The target is 6-pyruvoyl tetrahydrobiopterin synthase from Dictyostelium discoideum. The site spans helices and neighboring loops, where hydrophobic side chains lie among charged ones, and the binder is an antibody Fv.

Target sequence: MSRTVILTRREVFSSSHRLYSDKLSLEENKKIYGKCINSHGHNYVLEVSIKGAVKEDIGMFMNITELKEILKEKVMDKLDHKNLENDVPELKGIVTTTENLSIFIWDQLFPSLKDFLYEVKILETENNFVVYRGE

Starting antibody: VH: QVQLVQSGAEVKKPGASVKVSCKGSGYTFANYTVHWVRQAPGQRLEWIGEIYPKTDEKKYNQKFKGRVTLTVDISASTAYMELSSLRSEDTAVYYCARIPYIKPNNIWGQGTLVTVSS VL: DVVMTQSPLSLPVTPGEPASISCRSSQSLAELSPVSSLNWYLQKPGQSPQLLIYGISNRASGVPDRFSGSGSGTDFTLKISRVEAEDVGVYYCMQPGENSYTFGQGTKVEIK

This is the structural model for those sequences.
């Protein structure tokens, strides 16, 4: 009987952005987002968790190097050192809140990780983070 | 109840194209990869490819790359498989499916017979 | 590409007797990808494939406990402890992978 574990890979990426909705007036944007309507940046901490059974014959659930490569291709290469509005076409029309980034990252990873994908966690600052589990 | 319901049987001549539809219901269509699989008479099941609706990411069996196009219409909860330059060897039942890696949520459409004959 | 080979290809059975179907992969599933698994399907005459076993040994919902899966490395087995008339059809193993999903040839189980 195999045991189930959650394996987490942590990465850091740096992006600039602003919070602005094309569906709202400038006055509404200023009221809702305050100073975040101006360009600013974060060093985001990303934690991606996968869940699965340990394979008894090799003593591991997944090759961590392959998880690292998936994260690089699907997330890091697209977001790191980028402006989220100008440099990331897949985010066009999306207000780049931490919530929406977590959903975006989930969607980028799902084709490769499928039902192994358990959780995406993003720390925007030391004190503020979002967790998304695909619901 | 999760269901995949496919379009009806097709008869085509060699050189034509066919487009098979697959409508999902009972789940959030955009959240899951849709697979396409075929079965020629008396032959094994053969994977054609997959599409993830949210990102439009596609993967194809190399055997079919260049002749098959997978698309989705999220607002209609429908996936499509188009196969071009049809040959008699393409006569088969075509299925859409959800095929997870480690979960029991494995759902198949009813199949669509495509017959290619002169 | 992975090749999945089933044995036997034809399996005539008497109701009430056990049955066993072998599936061998050309490469160890532990080496094929981080998400490799092995599924078993039953395709009854005129029907779509139905999932019996996922993840090598887990019965799908509603599948009777007379069905069991086992195996590791390159060698996998589906067992039916007591065959019933409703179990006739073609059984397939399938290896889901990152860029390719590969089915065995099928094993036709029929009443003798």
């Amino acid at each position: 009987m195999s045991r189930t574990v959650i394996l987490t890979r942590r990465e850091v990426f740096s992006s600039s952005h602003r919070l602005y909705s094309d569906k709202l007036s400038l006055e509404e944007n200023k009221k809702i987002y305050g100073k975040c309507i101006n360009s600013h940046g974060h060093n985001y901490v990303l934690e991606v968790s996968i869940k699965g059974a340990v394979k008894e014959d090799i003593g591991m659930f997944m090759n961590i190097t392959e998880l690292k490569e998936i994260l690089k291709e699907k997330v890091m290469d697209k977001l790191d050192h980028k402006n989220l509005e100008n440099d990331v076409p897949e985010l066009k029309g999306i207000v780049t809140t931490t919530e929406n980034l977590s959903i975006f990252i989930w969607d980028q990873l799902f084709p490769s990780l499928k039902d192994f994908l358990y959780e995406v966690k993003i720390l925007e600052t030391e004190n503020n983070f979002v967790v998304y589990r695909g619901e | 109840q999760v269901q995949l319901v496919q379009s009806g049987a097709e008869v085509k001549k060699p050189g034509a194209s066919v487009k098979v539809s697959c409508k999902g219901s009972g789940y959030t269509f955009a959240n899951y990869t849709v697979h396409w699989v075929r079965q020629a008479p008396g032959q094994r099941l053969e994977w054609i490819g997959e599409i993830y609706p949210k990102t439009d990411e596609k993967k194809y069996n190399q055997k079919f790359k260049g002749r098959v196009t997978l698309t989705v219409d999220i607002s209609a909860s429908t996936a499509y498989m188009e196969l071009s330059s049809l040959r008699s060897e393409d006569t088969a039942v075509y299925y859409c499916a959800r095929i997870p890696y480690i979960k029991p949520n494995n759902i198949w459409g009813q199949g669509t017979l495509v017959t290619v004959s002169s | 590409d992975v090749v999945m080979t089933q044995s036997p290809l034809s399996l005539p059975v008497t109701p009430g007797e056990p049955a066993s179907i072998s599936c061998r992969s050309s490469q160890s599933l532990a080496e094929l990808s981080p998400v490799s698994s092995l599924n078993w399907y039953l395709q009854k005459p005129g029907q779509s494939p139905q999932l019996l076993i996922y993840g090598i040994s887990n019965r799908a919902s509603g599948v009777p406990d007379r069905f069991s899966g086992s195996g590791s490395g390159t060698d996998f087995t589906l067992k039916i402890s007591r065959v019933e008339a409703e179990d006739v059809g073609v059984y397939y193993c399938m290896q889901p992978g990152e860029n390719s999903y590969t089915f065995g040839q099928g094993t036709k189980v029929e009443i003798k």

All structures and outcomes here are computed, and none has been tested experimentally. Numbering runs sequentially along each chain, with no antibody numbering scheme. Each mutant is made from, and compared with, the best design so far, called the template.

Initially, heavy-chain CDR-H2 lays Tyr52 against target Asp107, Phe110 and Pro111, and forms salt bridges to target Lys74, Asp107 and Lys114. The CDR-H3 backbone hydrogen-bonds to target Asp115, while light-chain CDR-L1 touches target Met62 and Phe116.

Heavy-chain Thr33→Phe/Pro104→Glu with light-chain Pro34→Phe ranks about level with the start. The light-chain ring spreads over a largely hydrophobic target patch, and the heavy-chain ring reaches target Phe110 and Pro111. However, CDR-H2 loses packing against target Asp107, which may cancel the gains. Heavy-chain position 104 makes no lasting contact either way.

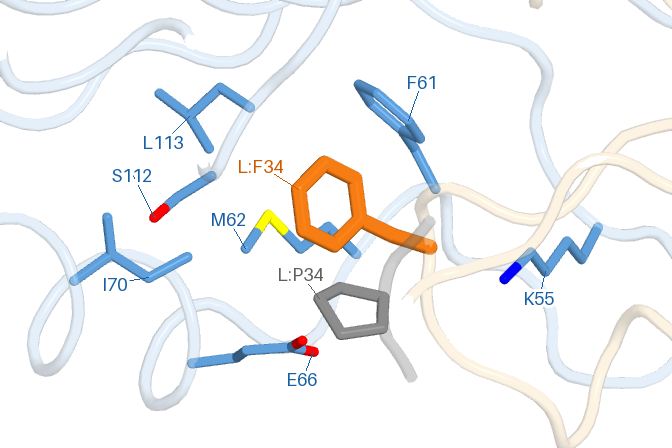
Light-chain Pro34→Phe, with the old side chain gray, the new one orange, and target residues including Phe61, Met62 and Leu113 blue. In every panel, a dashed line is a polar contact in that particular model; a bond that most other predictions lack is treated as absent in the text.

Light-chain Pro34→Phe alone is predicted to improve binding. Proline reaches only target Met62, whereas phenylalanine also meets Phe61, Glu66, Leu113 and Phe116, and its backbone hydrogen-bonds to Glu66. Covering this nonpolar surface with a broad ring probably explains the gain. This mutant becomes the template.

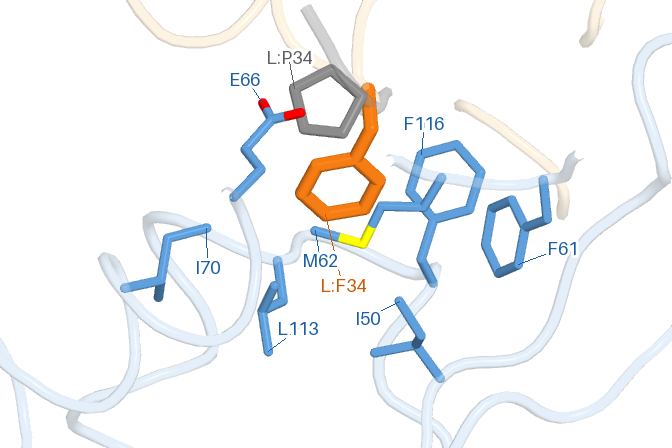
Light-chain Pro34→Phe among target Phe61, Met62, Glu66, Leu113 and Phe116.

Heavy-chain Asp56→Gly/Pro100→Thr leaves the ranking essentially unchanged, so the template stays. In CDR-H2, position 56 has no stable target contact before or after, and in CDR-H3, threonine only grazes target Asp115, as proline does.

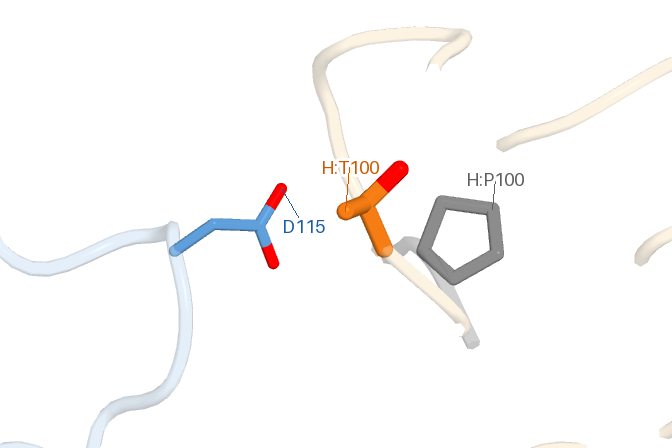
Heavy-chain Pro100→Thr beside target Asp115.

Heavy-chain Tyr52→Ile/Lys103→Tyr is strongly disfavored by the calculation. In the template, the tyrosine hydrogen-bonds to target Asp107 and covers Phe110 and Pro111, while the lysine lies against target Asp115. The mutant cannot be placed reliably, so its contacts are unknown and neither edit can be singled out.

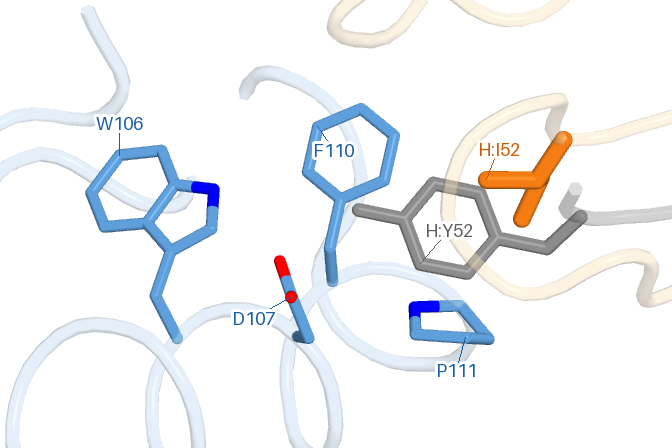
Heavy-chain Tyr52→Ile with target Trp106, Asp107, Phe110 and Pro111.

Heavy-chain Thr33→Leu with light-chain Phe34→Glu makes little predicted difference and is not kept. Glutamate gives up target Phe61, Leu113 and Phe116 and sits near the like-charged Glu66. Leucine's packing against target Phe110 and Lys114, along with new hydrogen bonds elsewhere, may compensate.

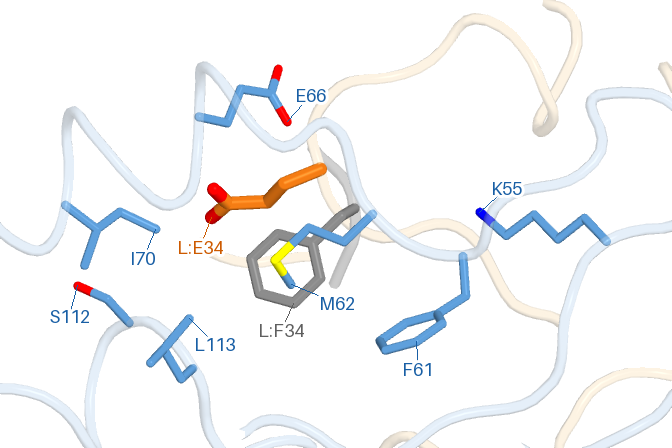
Light-chain Phe34→Glu near target Phe61, Met62 and Glu66.

Heavy-chain Tyr52→Arg is predicted to impair binding severely, and no dependable pose emerges. Arginine could in principle pair with target Asp107, but a flexible, charged chain seems a poor substitute for a ring lying against target Phe110 and Pro111.

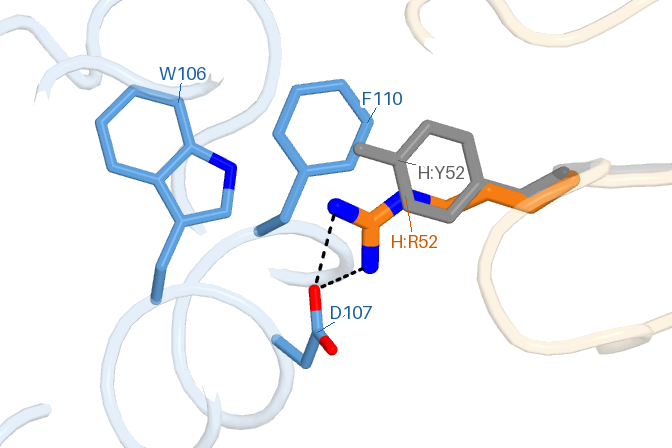
Heavy-chain Tyr52→Arg near target Trp106, Asp107 and Phe110, with the old binder overlaid on the new pose.

With heavy-chain Thr33→Leu/Asp56→Gly/Ile102→Thr, the modelled interface improves. Leucine rests on target Phe110, which the old threonine scarcely reaches. The new CDR-H3 threonine keeps isoleucine's contact with target Phe116 and adds hydrogen bonds to the side chain and backbone of Asp115, a natural partner for a hydroxyl. Glycine makes no steady contact. Credit cannot be divided, and all three edits enter the template.

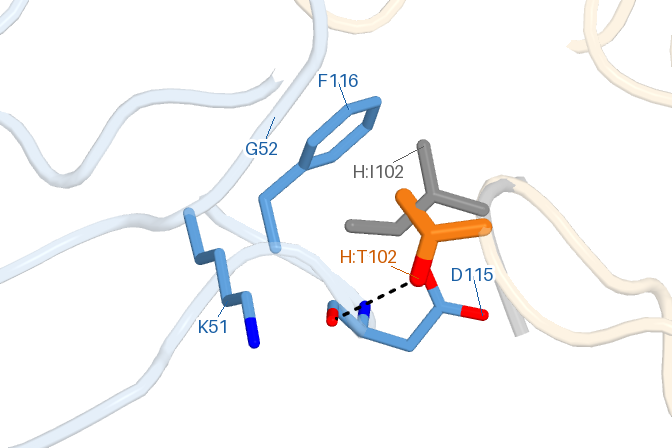
Heavy-chain Ile102→Thr beside target Asp115 and Phe116.

Heavy-chain Leu33→Asn/Pro100→Thr with light-chain Glu98→Leu ranks slightly lower. Asparagine loosens the contact with target Phe110, and the CDR-L3 leucine loses glutamate's hydrogen bond to target Ser112. These losses may just outweigh threonine's new bond to target Asp115 and the removal of a negative charge near target Glu66.

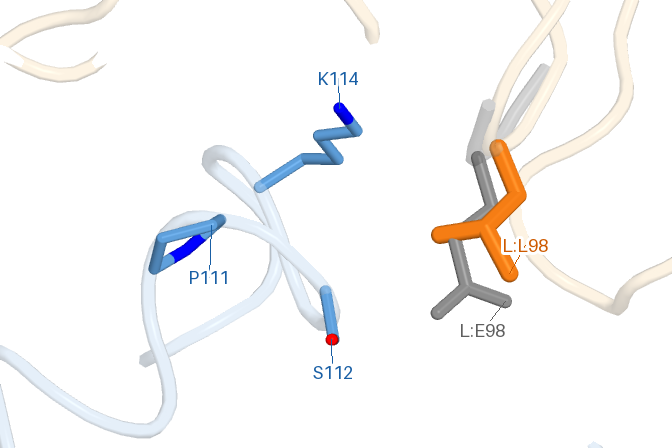
Light-chain Glu98→Leu with target Pro111, Ser112 and Lys114.

Heavy-chain Asn31→Val/Tyr101→His/Thr102→Lys is neither favored nor disfavored, and the template stands. Valine drops a hydrogen bond to target Gly134, and lysine drops threonine's side-chain bonds to target Asp115. Both CDR-H3 positions retain their backbone bonds to that aspartate and their contact with target Phe116, which may matter more.

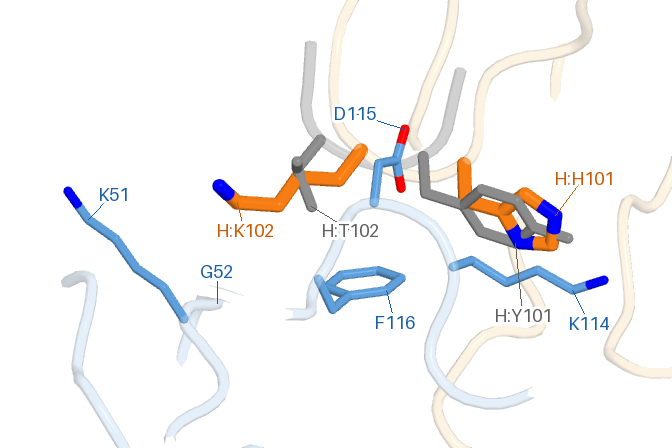
Heavy-chain Tyr101→His/Thr102→Lys against target Lys114, Asp115 and Phe116.

Heavy-chain Tyr32→Trp with light-chain Val35→Ala is slightly favored by the calculation. The larger CDR-H1 ring settles against target Phe110, which tyrosine only brushes. Alanine largely withdraws from valine's contacts with target Leu113, Lys114 and Phe116, so the ring is the more obvious source of gain, though it is not tested alone. Both edits are carried forward.

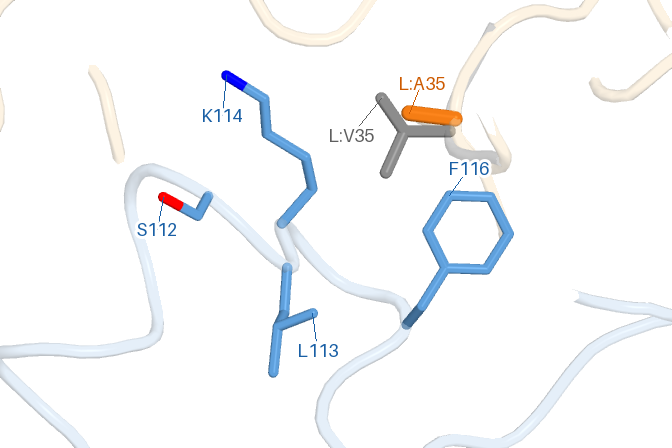
Light-chain Val35→Ala near target Leu113, Lys114 and Phe116.

With heavy-chain Leu33→Tyr/Tyr101→Met, the modelled interface deteriorates sharply. The new tyrosine adds target Pro111 and Lys114 to leucine's contact, but heavy-chain Trp32 loses target Phe110 and heavy-chain Tyr52 loses target Asp107. Methionine keeps target Phe116 but leaves Lys114. The bulkier CDR-H1 residue may displace its neighbors, although either edit could contribute.

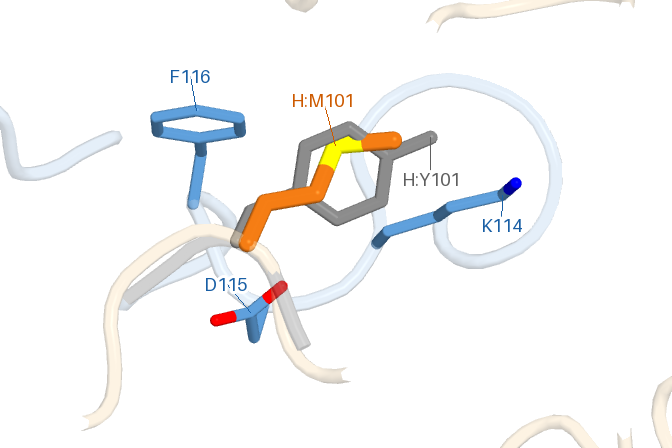
Heavy-chain Tyr101→Met beside target Lys114, Asp115 and Phe116.

Heavy-chain Tyr52→Asn/Lys103→His ranks far lower, with no trustworthy pose to inspect. The edits remove the ring covering target Phe110 and Pro111 and the lysine touching target Asp115. Loss of the ring is the likelier cause, given the earlier replacements of that tyrosine.

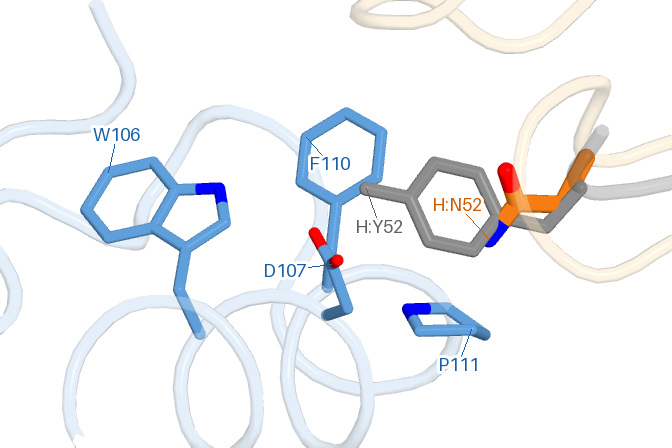
Heavy-chain Tyr52→Asn with target Trp106, Asp107, Phe110 and Pro111.

Heavy-chain Tyr101→Trp with light-chain Ala30→His ranks about the same and is set aside. Tryptophan preserves tyrosine's contacts with target Lys114 and Phe116. Histidine extends beyond target Ile58 to Lys55 and hydrogen-bonds to Asp57, but other light-chain hydrogen bonds disappear, perhaps offsetting this.

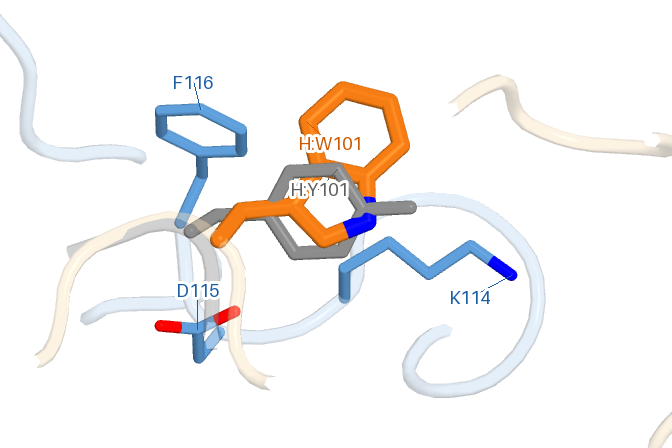
Heavy-chain Tyr101→Trp against target Lys114, Asp115 and Phe116.

Heavy-chain Tyr52→Phe with light-chain Glu98→Trp leaves predicted binding much as it is, and the template holds. Phenylalanine loses the hydrogen bond to target Asp107 yet preserves the packing, suggesting that the ring matters more than the hydroxyl. Tryptophan reaches target Ile70 but lacks glutamate's backbone bond to target Lys114.

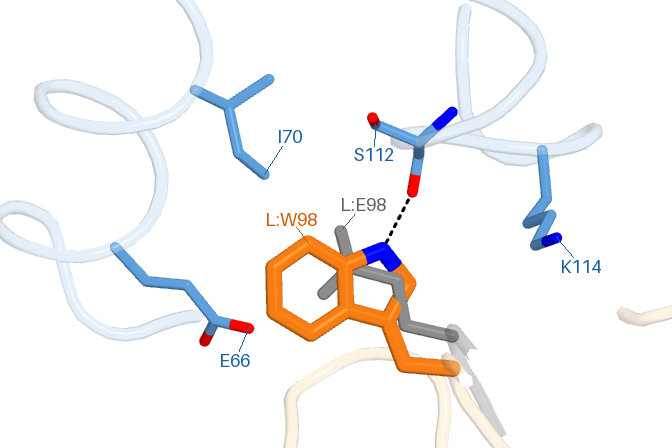
Light-chain Glu98→Trp among target Glu66, Ile70, Ser112 and Lys114.

Heavy-chain Pro100→His with light-chain Phe34→Val/Ala35→Phe is predicted to impair binding. Valine loses target Leu113 and the backbone bonds to Lys55 and Glu66. The new phenylalanine next door reaches target Ser112, Leu113 and Phe116, apparently without making up the loss. Histidine, like proline, only skims target Asp115.

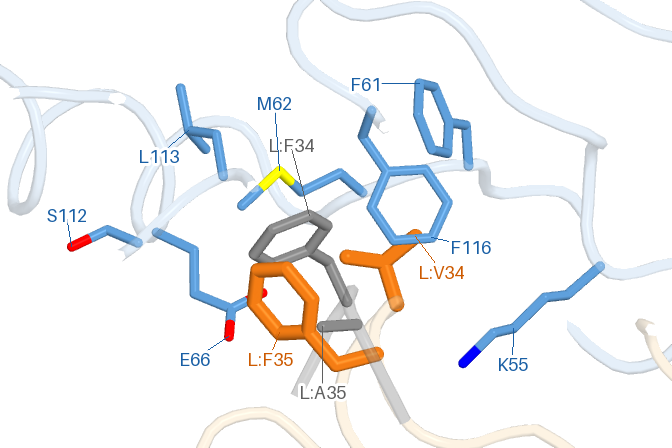
Light-chain Phe34→Val/Ala35→Phe with target Phe61, Met62, Leu113 and Phe116.

Light-chain Ser33→His is slightly disfavored. Histidine hydrogen-bonds to target Glu66, which serine hardly touches, but light-chain Phe34 loses both its packing and its backbone bond to that glutamate. The new bond seems to come at the expense of a better arrangement.

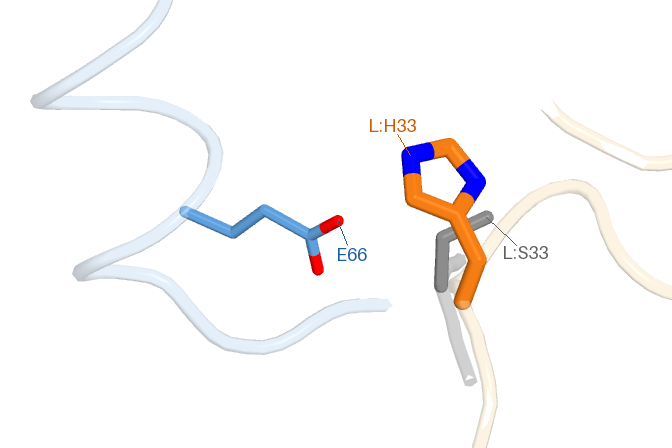
Light-chain Ser33→His beside target Glu66.

Heavy-chain Tyr101→Trp/Thr102→Trp with light-chain Ala35→Met ranks lower. The tryptophan replacing threonine reaches target Thr4, Lys51, Gly52 and Ala53 but sacrifices the hydroxyl's bonds to Asp115. The other tryptophan keeps target Lys114 and Phe116, and methionine also meets that lysine. The combined bulk may shift the fit, since light-chain contacts with target Lys55 and Ile58 vanish.

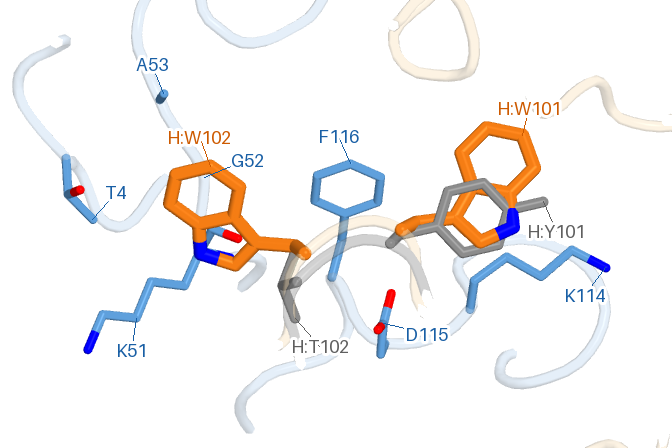
Heavy-chain Tyr101→Trp/Thr102→Trp with target Thr4, Lys51, Asp115 and Phe116.

Heavy-chain Tyr101→Glu with light-chain Glu98→Ser comes out roughly even and is not adopted. Despite its charge, the new glutamate retains tyrosine's backbone bond to target Asp115 and its contacts with Lys114 and Phe116. Serine gives up most of the CDR-L3 residue's contacts, including target Ser112, at no evident net cost.

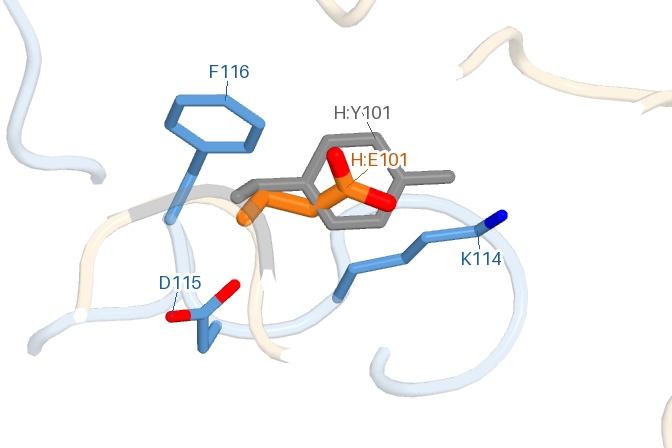
Heavy-chain Tyr101→Glu near target Lys114, Asp115 and Phe116.

Heavy-chain Lys54→His/Tyr101→Asn ranks higher and becomes the template. Histidine stays against target Asp107 without lysine's salt bridge, while asparagine keeps target Lys114, Phe116 and the backbone bond to Asp115. Neither explains the gain directly. It may come from neighbors adjusting, as heavy-chain Lys103 now forms a salt bridge with target Asp115 and heavy-chain Trp32 trades target Phe110 for that aspartate.

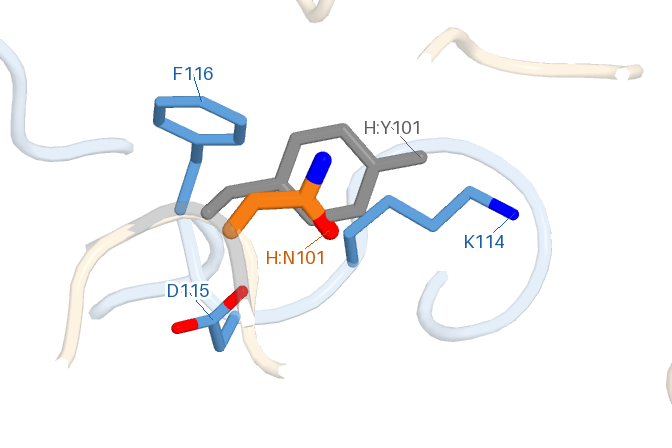
Heavy-chain Tyr101→Asn beside target Lys114, Asp115 and Phe116.

That mutant is the best overall, ranking far above the start with a confidently predicted interface. It carries heavy-chain Tyr32→Trp/Thr33→Leu/Lys54→His/Asp56→Gly/Tyr101→Asn/Ile102→Thr and light-chain Pro34→Phe/Val35→Ala.

Final antibody: VH: QVQLVQSGAEVKKPGASVKVSCKGSGYTFANWLVHWVRQAPGQRLEWIGEIYPHTGEKKYNQKFKGRVTLTVDISASTAYMELSSLRSEDTAVYYCARIPNTKPNNIWGQGTLVTVSS VL: DVVMTQSPLSLPVTPGEPASISCRSSQSLAELSFASSLNWYLQKPGQSPQLLIYGISNRASGVPDRFSGSGSGTDFTLKISRVEAEDVGVYYCMQPGENSYTFGQGTKVEIK

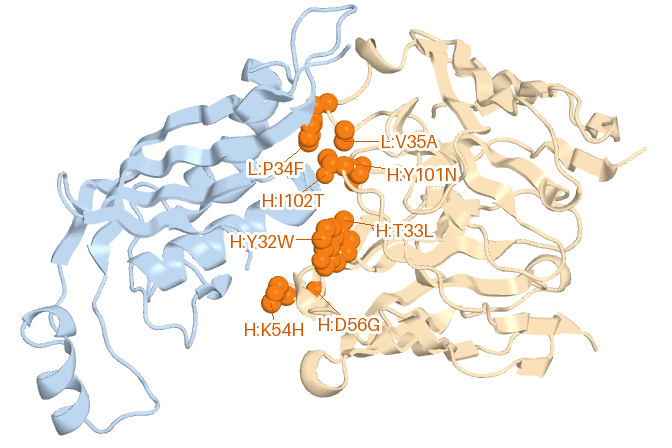
The final complex, with the target pale blue, the binder pale orange and side chains that differ from the start as orange spheres.

For this target, the predictions favor an aromatic ring, tyrosine or phenylalanine, at heavy-chain 52 against target Phe110 and Pro111. They also favor phenylalanine at light-chain 34 over target Phe61, Met62, Leu113 and Phe116, although its loss is tolerated in one combination. CDR-H3 should present its backbone to target Asp115, supported in the best design by threonine at heavy-chain 102 and lysine at 103. Heavy-chain 101 accepts varied side chains, and leucine suits heavy-chain 33. Heavy-chain Glu50 and Glu57 supply salt bridges to target Lys114 and Lys74, but their importance is untested.

Above all, the predictions argue against a nonaromatic residue at heavy-chain 52. They also suggest caution with large rings at heavy-chain 33 and 102 or on either side of light-chain Phe34, where new contacts tend to come with the loss of existing ones.